Side-chain changes in an antibody Fv modelled against RlmH

The target was the 23S rRNA methyltransferase RlmH from a Candidatus Woesearchaeota archaeon: MRIGMLAVGKVKERFTQEWIDEFLKRLSQYCRIDVDEIKESTPQKEGVEVLRKIKDDDYVIALDIKGKSLGSEQFAQLLKQKTMERHVLFIIGGPDGWSQDVLKRANERISLSAMTFTHQIARMLLLEQIYRAMTILHGGQYHK

The starting antibody Fv had these variable domains: VH: QVQLQQSGAELVKPGASVKLSCKASGYTFTNFWMYWVKQRPGQGLEWIGEIFPENDETNFNEKFKSKATLTVDKSSSTAYMQLSSLTSEDSAVYYCTRYPILPYWGQGTLVTVSA VL: DIQMTQSPASLSVSVGETVTITCRASENINGYLAWYQQKQGKSPQLLVYAASNLKDGVPSRFSGSGSGTQYSLKINSLQSEDFGSYYCQHNSETPSTFGGGTKLEIK

A model of the two together, with the target as the first chain:
Amino acid sequence: MRIGMLAVGKVKERFTQEWIDEFLKRLSQYCRIDVDEIKESTPQKEGVEVLRKIKDDDYVIALDIKGKSLGSEQFAQLLKQKTMERHVLFIIGGPDGWSQDVLKRANERISLSAMTFTHQIARMLLLEQIYRAMTILHGGQYHK
Amino acid sequence: QVQLQQSGAELVKPGASVKLSCKASGYTFTNFWMYWVKQRPGQGLEWIGEIFPENDETNFNEKFKSKATLTVDKSSSTAYMQLSSLTSEDSAVYYCTRYPILPYWGQGTLVTVSA
Amino acid sequence: DIQMTQSPASLSVSVGETVTITCRASENINGYLAWYQQKQGKSPQLLVYAASNLKDGVPSRFSGSGSGTQYSLKINSLQSEDFGSYYCQHNSETPSTFGGGTKLEIK
Repeated sequence: MRIGMLAVGKVKERFTQEWIDEFLKRLSQYCRIDVDEIKESTPQKEGVEVLRKIKDDDYVIALDIKGKSLGSEQFAQLLKQKTMERHVLFIIGGPDGWSQDVLKRANERISLSAMTFTHQIARMLLLEQIYRAMTILHGGQYHK
Repeated sequence: QVQLQQSGAELVKPGASVKLSCKASGYTFTNFWMYWVKQRPGQGLEWIGEIFPENDETNFNEKFKSKATLTVDKSSSTAYMQLSSLTSEDSAVYYCTRYPILPYWGQGTLVTVSA
Repeated sequence: DIQMTQSPASLSVSVGETVTITCRASENINGYLAWYQQKQGKSPQLLVYAASNLKDGVPSRFSGSGSGTQYSLKINSLQSEDFGSYYCQHNSETPSTFGGGTKLEIK
């Protein structure tokens, strides 16, 4: 199983990076996670750059506060289904969100919460949720 | 190579319906919106509406909401637009175009409504 | 709906001249604007996307600019192949709309 993550900006906080590294390590037994970053700028410029990196056949899941809310088991089933069909690419926007063109390219828009998180924390939380999804799919004890 | 191949010209009578096709190739059909655009002779471009082939989601310019019906056939990578209750105002070239990024346009289909 | 007001409607100019075409949106469109060129009997062809980004293969004599509600397409040192019609389009919201067009003719 191979999953991509394309995020705007760099993680600046050491403890956030350590958590990201921990979940990537745990995930390595279940799947390959390819992480790439683009430079933080305006939504229009970020959008142009993201769209150049997205492949034609990627299944694009955009993190968006207006996206649909999923439970952990629903998220696990989404990942199972879509990774069987195509390369799944998560995109995490900068502070001002995504351009309209990026949102139009996205196959799915999901929300981690109705509350706003920083994009650095959102990256960490997404990885935690992907790990939780993998433990659900493979019978792990992490999800209760 | 991305291509959008549209159906041939149509000569139809007032009050009839016509179904235009746009066959896509060279890309993943379900990942991109398909737009439809109208151009009357010697006039500008009008956006009719859009469809997302993966889930059949549609949005329309209100002017065309009762005139046009958009559908897709995922197995043949083909988009369709049906125009109903044709009048002389519907005589135009109709384009399909892929969106977003690097919009590719079909060659256009001429529809002529004549008594 | 967002209205796009494009000007001028037509322009008669000579090869080598510089031309500016403008589009005004009735609401802020945040740079979600494209420019197209259409030759007689042909489909529209993209020139500029996201207000200022040139599509690959478009000559550098074309440039787009603007923000908010005001956008421009500039053509430096016109060539004979540049004559035709030009349209702006916003994709800020649904429905998308086009400007009324600009017909660029040889003087």

HC and LC mark the antibody's heavy- and light-chain residues, numbered sequentially along each chain, and unmarked residues belong to the target. All structures and binding outcomes here came from computation, not measurement.

The site combined helices and loops. The HC faced an acidic loop, Asp56 to Asp58, along with Arg86 and the stretch from Asp101 to Asn107. The LC lay against Gln44, Val48, Ser99 and Gln100. Each round altered the parent, meaning the best design so far.

Round 1 changed LC Ala50 to Phe, and predicted affinity fell sharply. The alanine, in CDR-L2, had only grazed Val48, and the variant could not be placed reliably on the target. A phenyl ring probably needed more room than this spot offered.

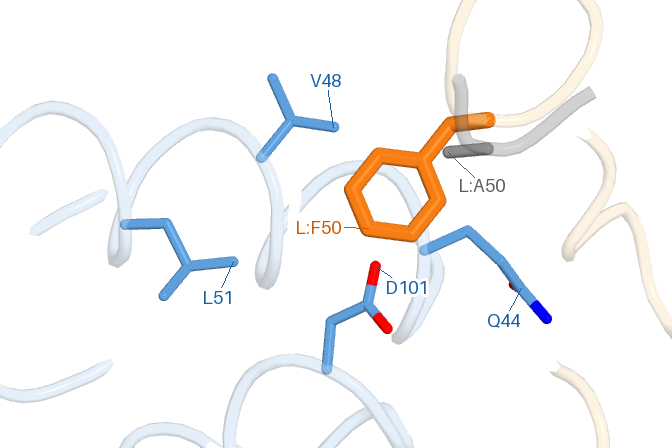
LC Ala50 to Phe near Gln44, Val48, Leu51 and Asp101, with the old side chain gray, the new one orange and target residues blue. Each close-up shows one of several predicted models, with close polar atoms joined by dashes; the description keeps to bonds found in a majority of the models.

In round 2, LC Ser92 to Asp left computed binding about level. Both residues merely brushed Gln100 from CDR-L3, so the new charge had no partner. Elsewhere, a backbone hydrogen bond to Gln44 passed from LC Asn30 to LC Ala50, and LC Tyr32 lost its packing against Gln100.

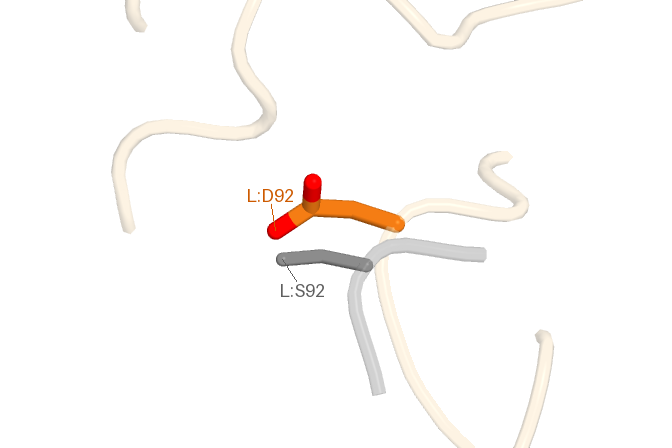
LC Ser92 to Asp, with no target residue close enough to draw.

LC Asn30 to Ser, in round 3, ranked alongside the parent. This CDR-L1 position lost its backbone hydrogen bond to Gln44, but LC Ala50 gained one, perhaps compensating. A salt bridge from HC Glu54 to Lys82 also disappeared without evident cost.

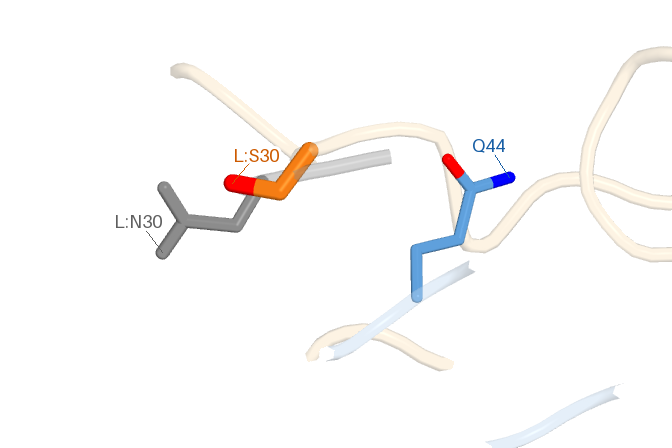
LC Asn30 to Ser beside Gln44.

Round 4 changed HC Phe32 to Tyr, and computed binding went up. The phenylalanine in CDR-H1 had rested against Asp56 and Arg105. Tyrosine kept the packing with Arg105 and formed a hydrogen bond to Asp56. Its hydroxyl likely suited the neighboring carboxylate better than a bare ring edge did. This variant became the parent.

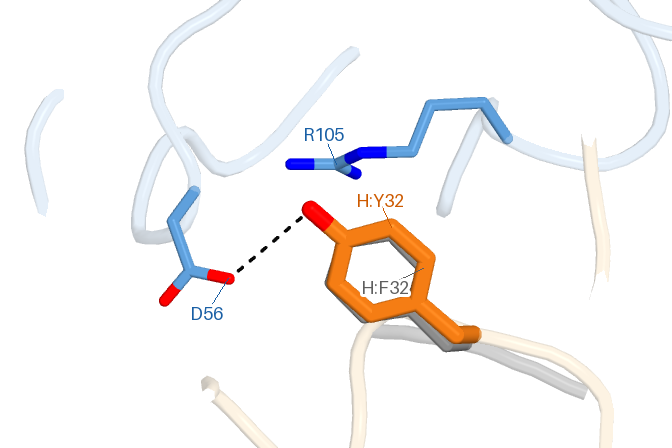
HC Phe32 to Tyr with Asp56 and Arg105.

With HC Glu50 to Met, round 5 ranked far lower. The glutamate, in CDR-H2, had formed a salt bridge with Lys104, and the variant yielded no dependable model of the complex. Methionine is similar in length but uncharged, so it presumably left the lysine without a needed counter-charge.

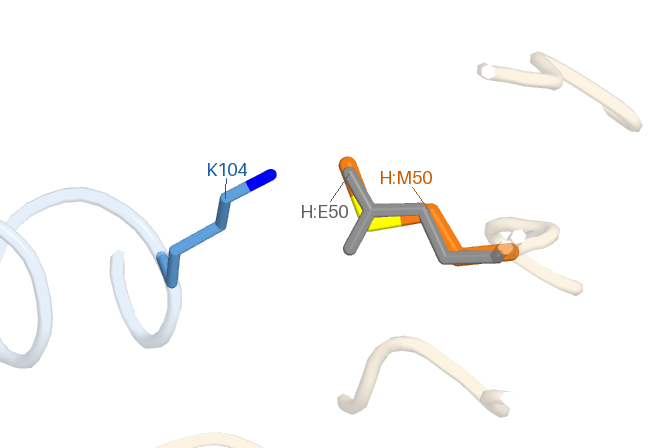
HC Glu50 to Met near Lys104, with the variant laid onto the parent's pose.

Round 6 changed HC Trp33 to Gln, which badly underperformed in silico. The CDR-H1 tryptophan had both lain against Lys104 and hydrogen-bonded to its backbone. Without it, the binding arrangement became uncertain. Glutamine can donate a hydrogen bond too, which suggested that the broad, rigid ring was what it failed to replace.

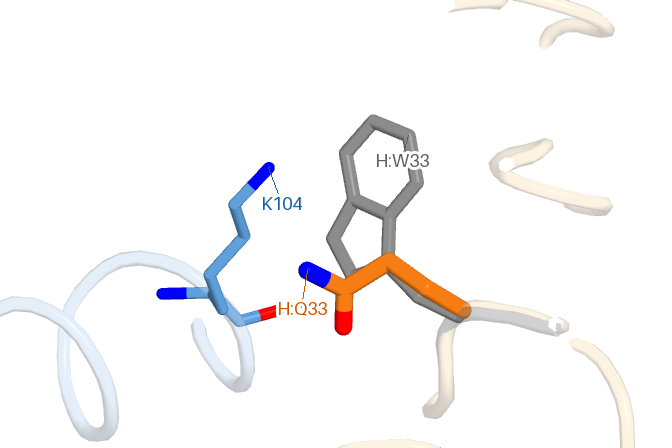
HC Trp33 to Gln near Lys104, overlaid on the parent's pose.

In round 7, LC Tyr32 to Glu raised predicted affinity. In the parent, this CDR-L1 tyrosine had leaned on Gln44 and Ser99. Glutamate sat against Ser99 and Gln100 and hydrogen-bonded to the backbone of Gln100 and Asp101. Exposed backbone NH groups at the start of a helix often welcome a carboxylate, which may have outweighed repulsion from the nearby Asp101 side chain. The new parent carried both LC Glu32 and HC Tyr32.

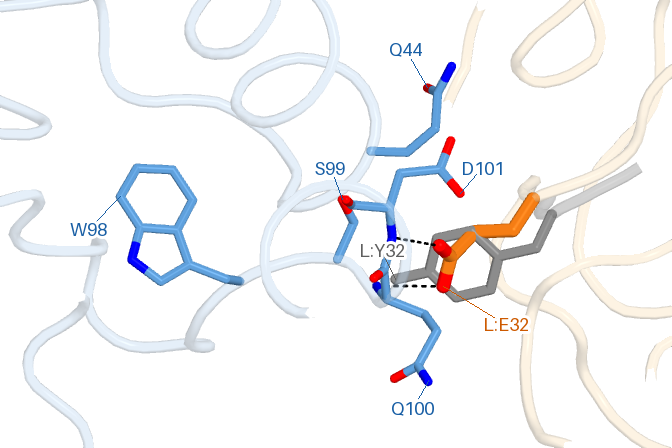
LC Tyr32 to Glu among Gln44, Trp98, Ser99, Gln100 and Asp101.

Round 8 tried LC Ser92 to Asp on this parent, and the ranking hardly moved. Contact with Gln100 remained marginal. LC Glu32 shifted toward Asp101, giving up Ser99 and its bond to the Gln100 backbone, while HC Tyr99 stopped packing against Asp101.

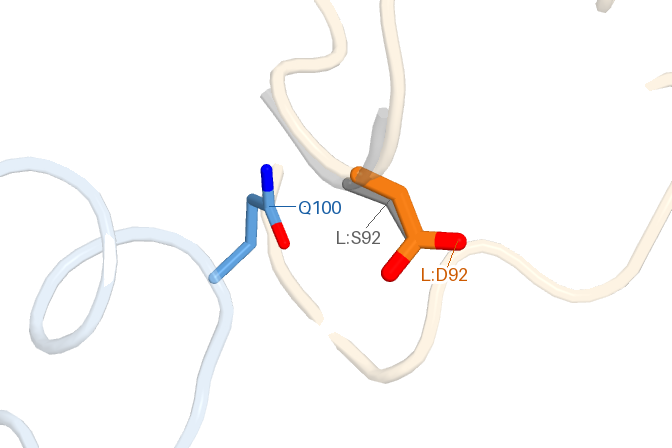
LC Ser92 to Asp near Gln100.

HC Pro100 to Val, in round 9, made little difference to computed binding. The CDR-H3 proline had nestled against Asp101 and Arg105, whereas valine kept no consistent contact. That packing apparently contributed little.

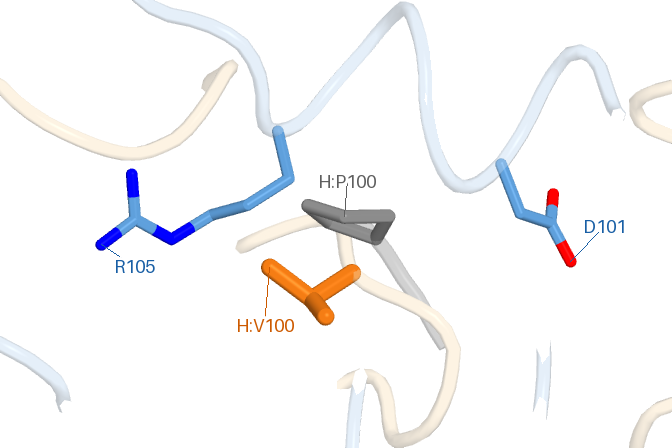
HC Pro100 to Val near Asp101 and Arg105.

Round 10 changed HC Phe52 to Tyr, and predicted affinity held steady. The CDR-H2 ring had only skimmed Lys104 and Asn107, and tyrosine added a hydrogen bond to Asn107. An exposed bond may merely replace one to water, which could explain the lack of gain. The parent was kept.

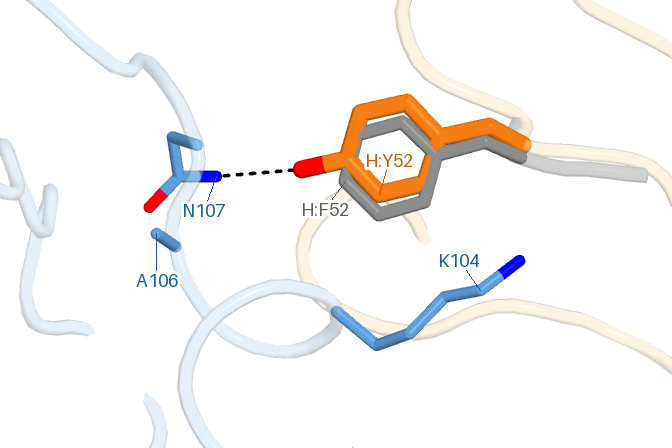
HC Phe52 to Tyr near Lys104, Ala106 and Asn107.

When round 11 returned HC Tyr32 to Phe, computed binding went down. The ring still lay against Arg105 and Asp56, but the hydrogen bond to Asp56 was gone. This mirrored round 4 and supported the hydroxyl as the useful feature.

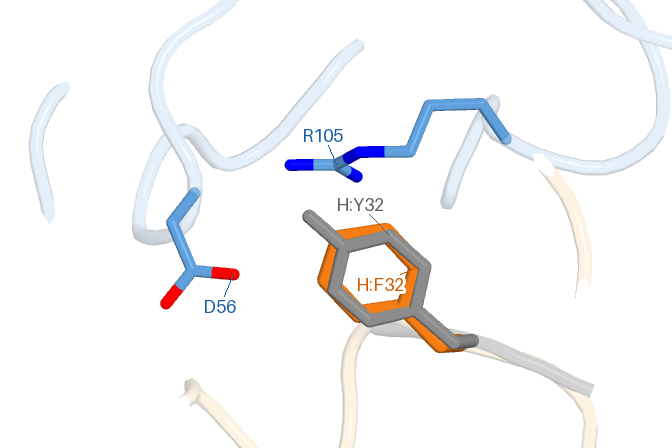
HC Tyr32 to Phe with Asp56 and Arg105.

In round 12, LC Ser92 to Lys performed much like the parent in silico. Lysine, like serine, scarcely reached Gln100. With neither charge making a difference, the position seemed peripheral to the interface.

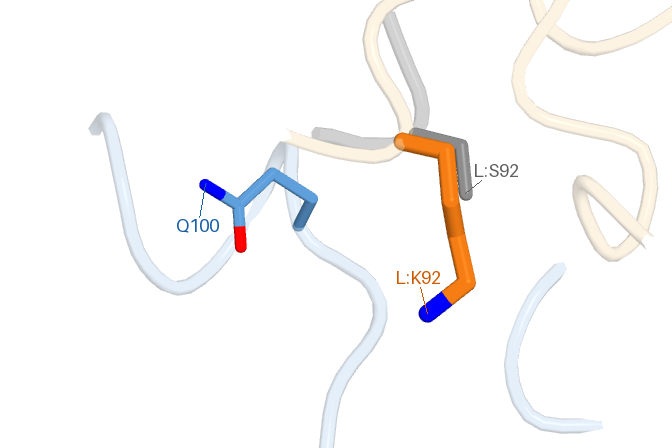
LC Ser92 to Lys near Gln100.

Round 13 changed LC Asn53 to Glu, with no clear shift in predicted affinity. Both side chains rested against Val48 from CDR-L2, and the glutamate formed no salt bridge with nearby Arg52. HC Tyr99 again lost its packing against Asp101.

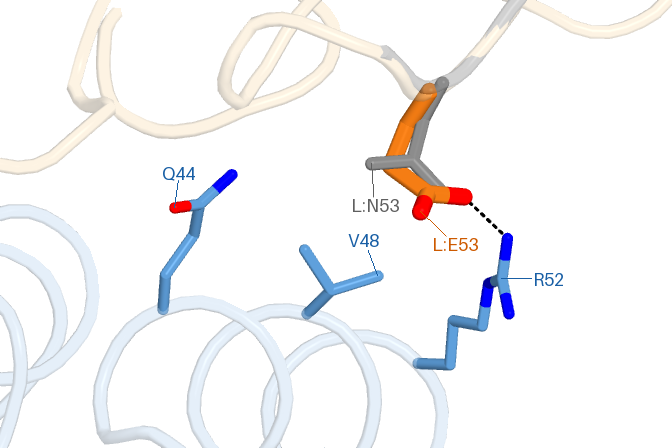
LC Asn53 to Glu near Gln44, Val48 and Arg52.

LC Gly31 to Ala, in round 14, ranked about even with the parent. The added methyl in CDR-L1 was tolerated, but contact with Gln44 stayed faint.

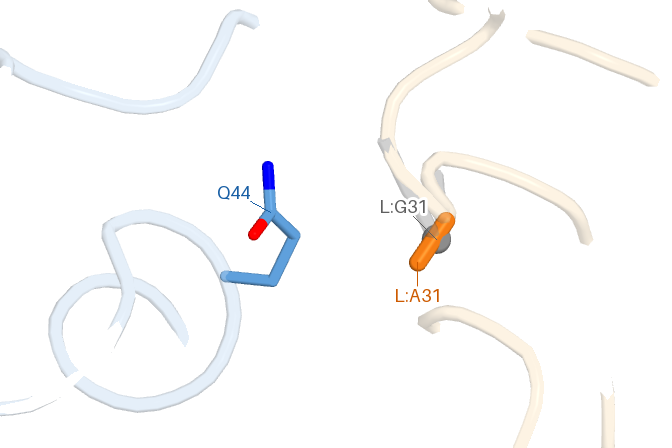
LC Gly31 to Ala beside Gln44.

Round 15 changed LC Glu32 to His, and the variant ranked lower. Histidine preserved the contacts with Ser99 and Gln100, including the backbone hydrogen bond, but lost the bond to the Asp101 backbone. HC Tyr99 also lost its packing there. Neither removing the like-charge pairing nor gaining links from HC Thr30 to Arg86 and HC Glu54 to Lys82 made up the difference. Tyrosine had also lacked the Asp101 backbone bond, making it a plausible source of glutamate's advantage.

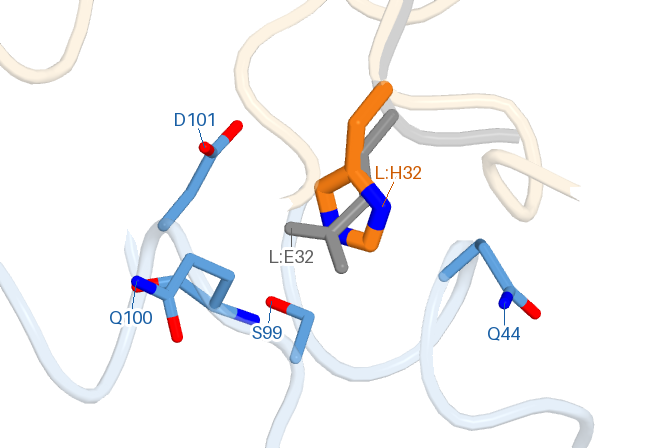
LC Glu32 to His among Gln44, Ser99, Gln100 and Asp101.

The best design was the round 7 variant, combining HC Phe32 to Tyr with LC Tyr32 to Glu. It ranked far higher than the start, with a confidently modelled interface: VH: QVQLQQSGAELVKPGASVKLSCKASGYTFTNYWMYWVKQRPGQGLEWIGEIFPENDETNFNEKFKSKATLTVDKSSSTAYMQLSSLTSEDSAVYYCTRYPILPYWGQGTLVTVSA VL: DIQMTQSPASLSVSVGETVTITCRASENINGELAWYQQKQGKSPQLLVYAASNLKDGVPSRFSGSGSGTQYSLKINSLQSEDFGSYYCQHNSETPSTFGGGTKLEIK

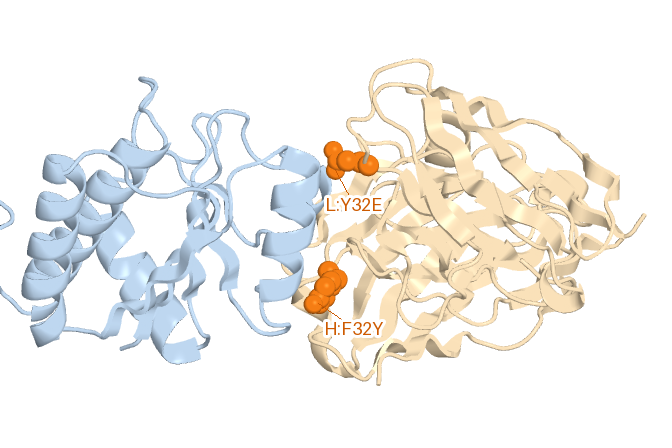
The final complex, with the target pale blue, the binder pale orange and the changed side chains as orange spheres.

For this target, the predictions favored holding Lys104 with an acid at HC 50 and a broad aromatic ring at HC 33. They preferred tyrosine at HC 32, pairing with Asp56 while lying against Arg105, and glutamate at LC 32, meeting the backbone of Gln100 and Asp101. HC Thr28, Asn31, Glu54 and Tyr99 supplied further hydrogen bonds, and HC Ile101 and LC Tyr49 covered the hydrophobic patch of Val48 and Leu51, though none of these was varied.

The changes to avoid, by these predictions, were a bulky ring at LC 50, loss of either partner of Lys104, phenylalanine at HC 32 and histidine or tyrosine at LC 32. The substitutions tried at LC 30, 31, 53 and 92 and at HC 52 and 100 were tolerated but brought no clear computed gain.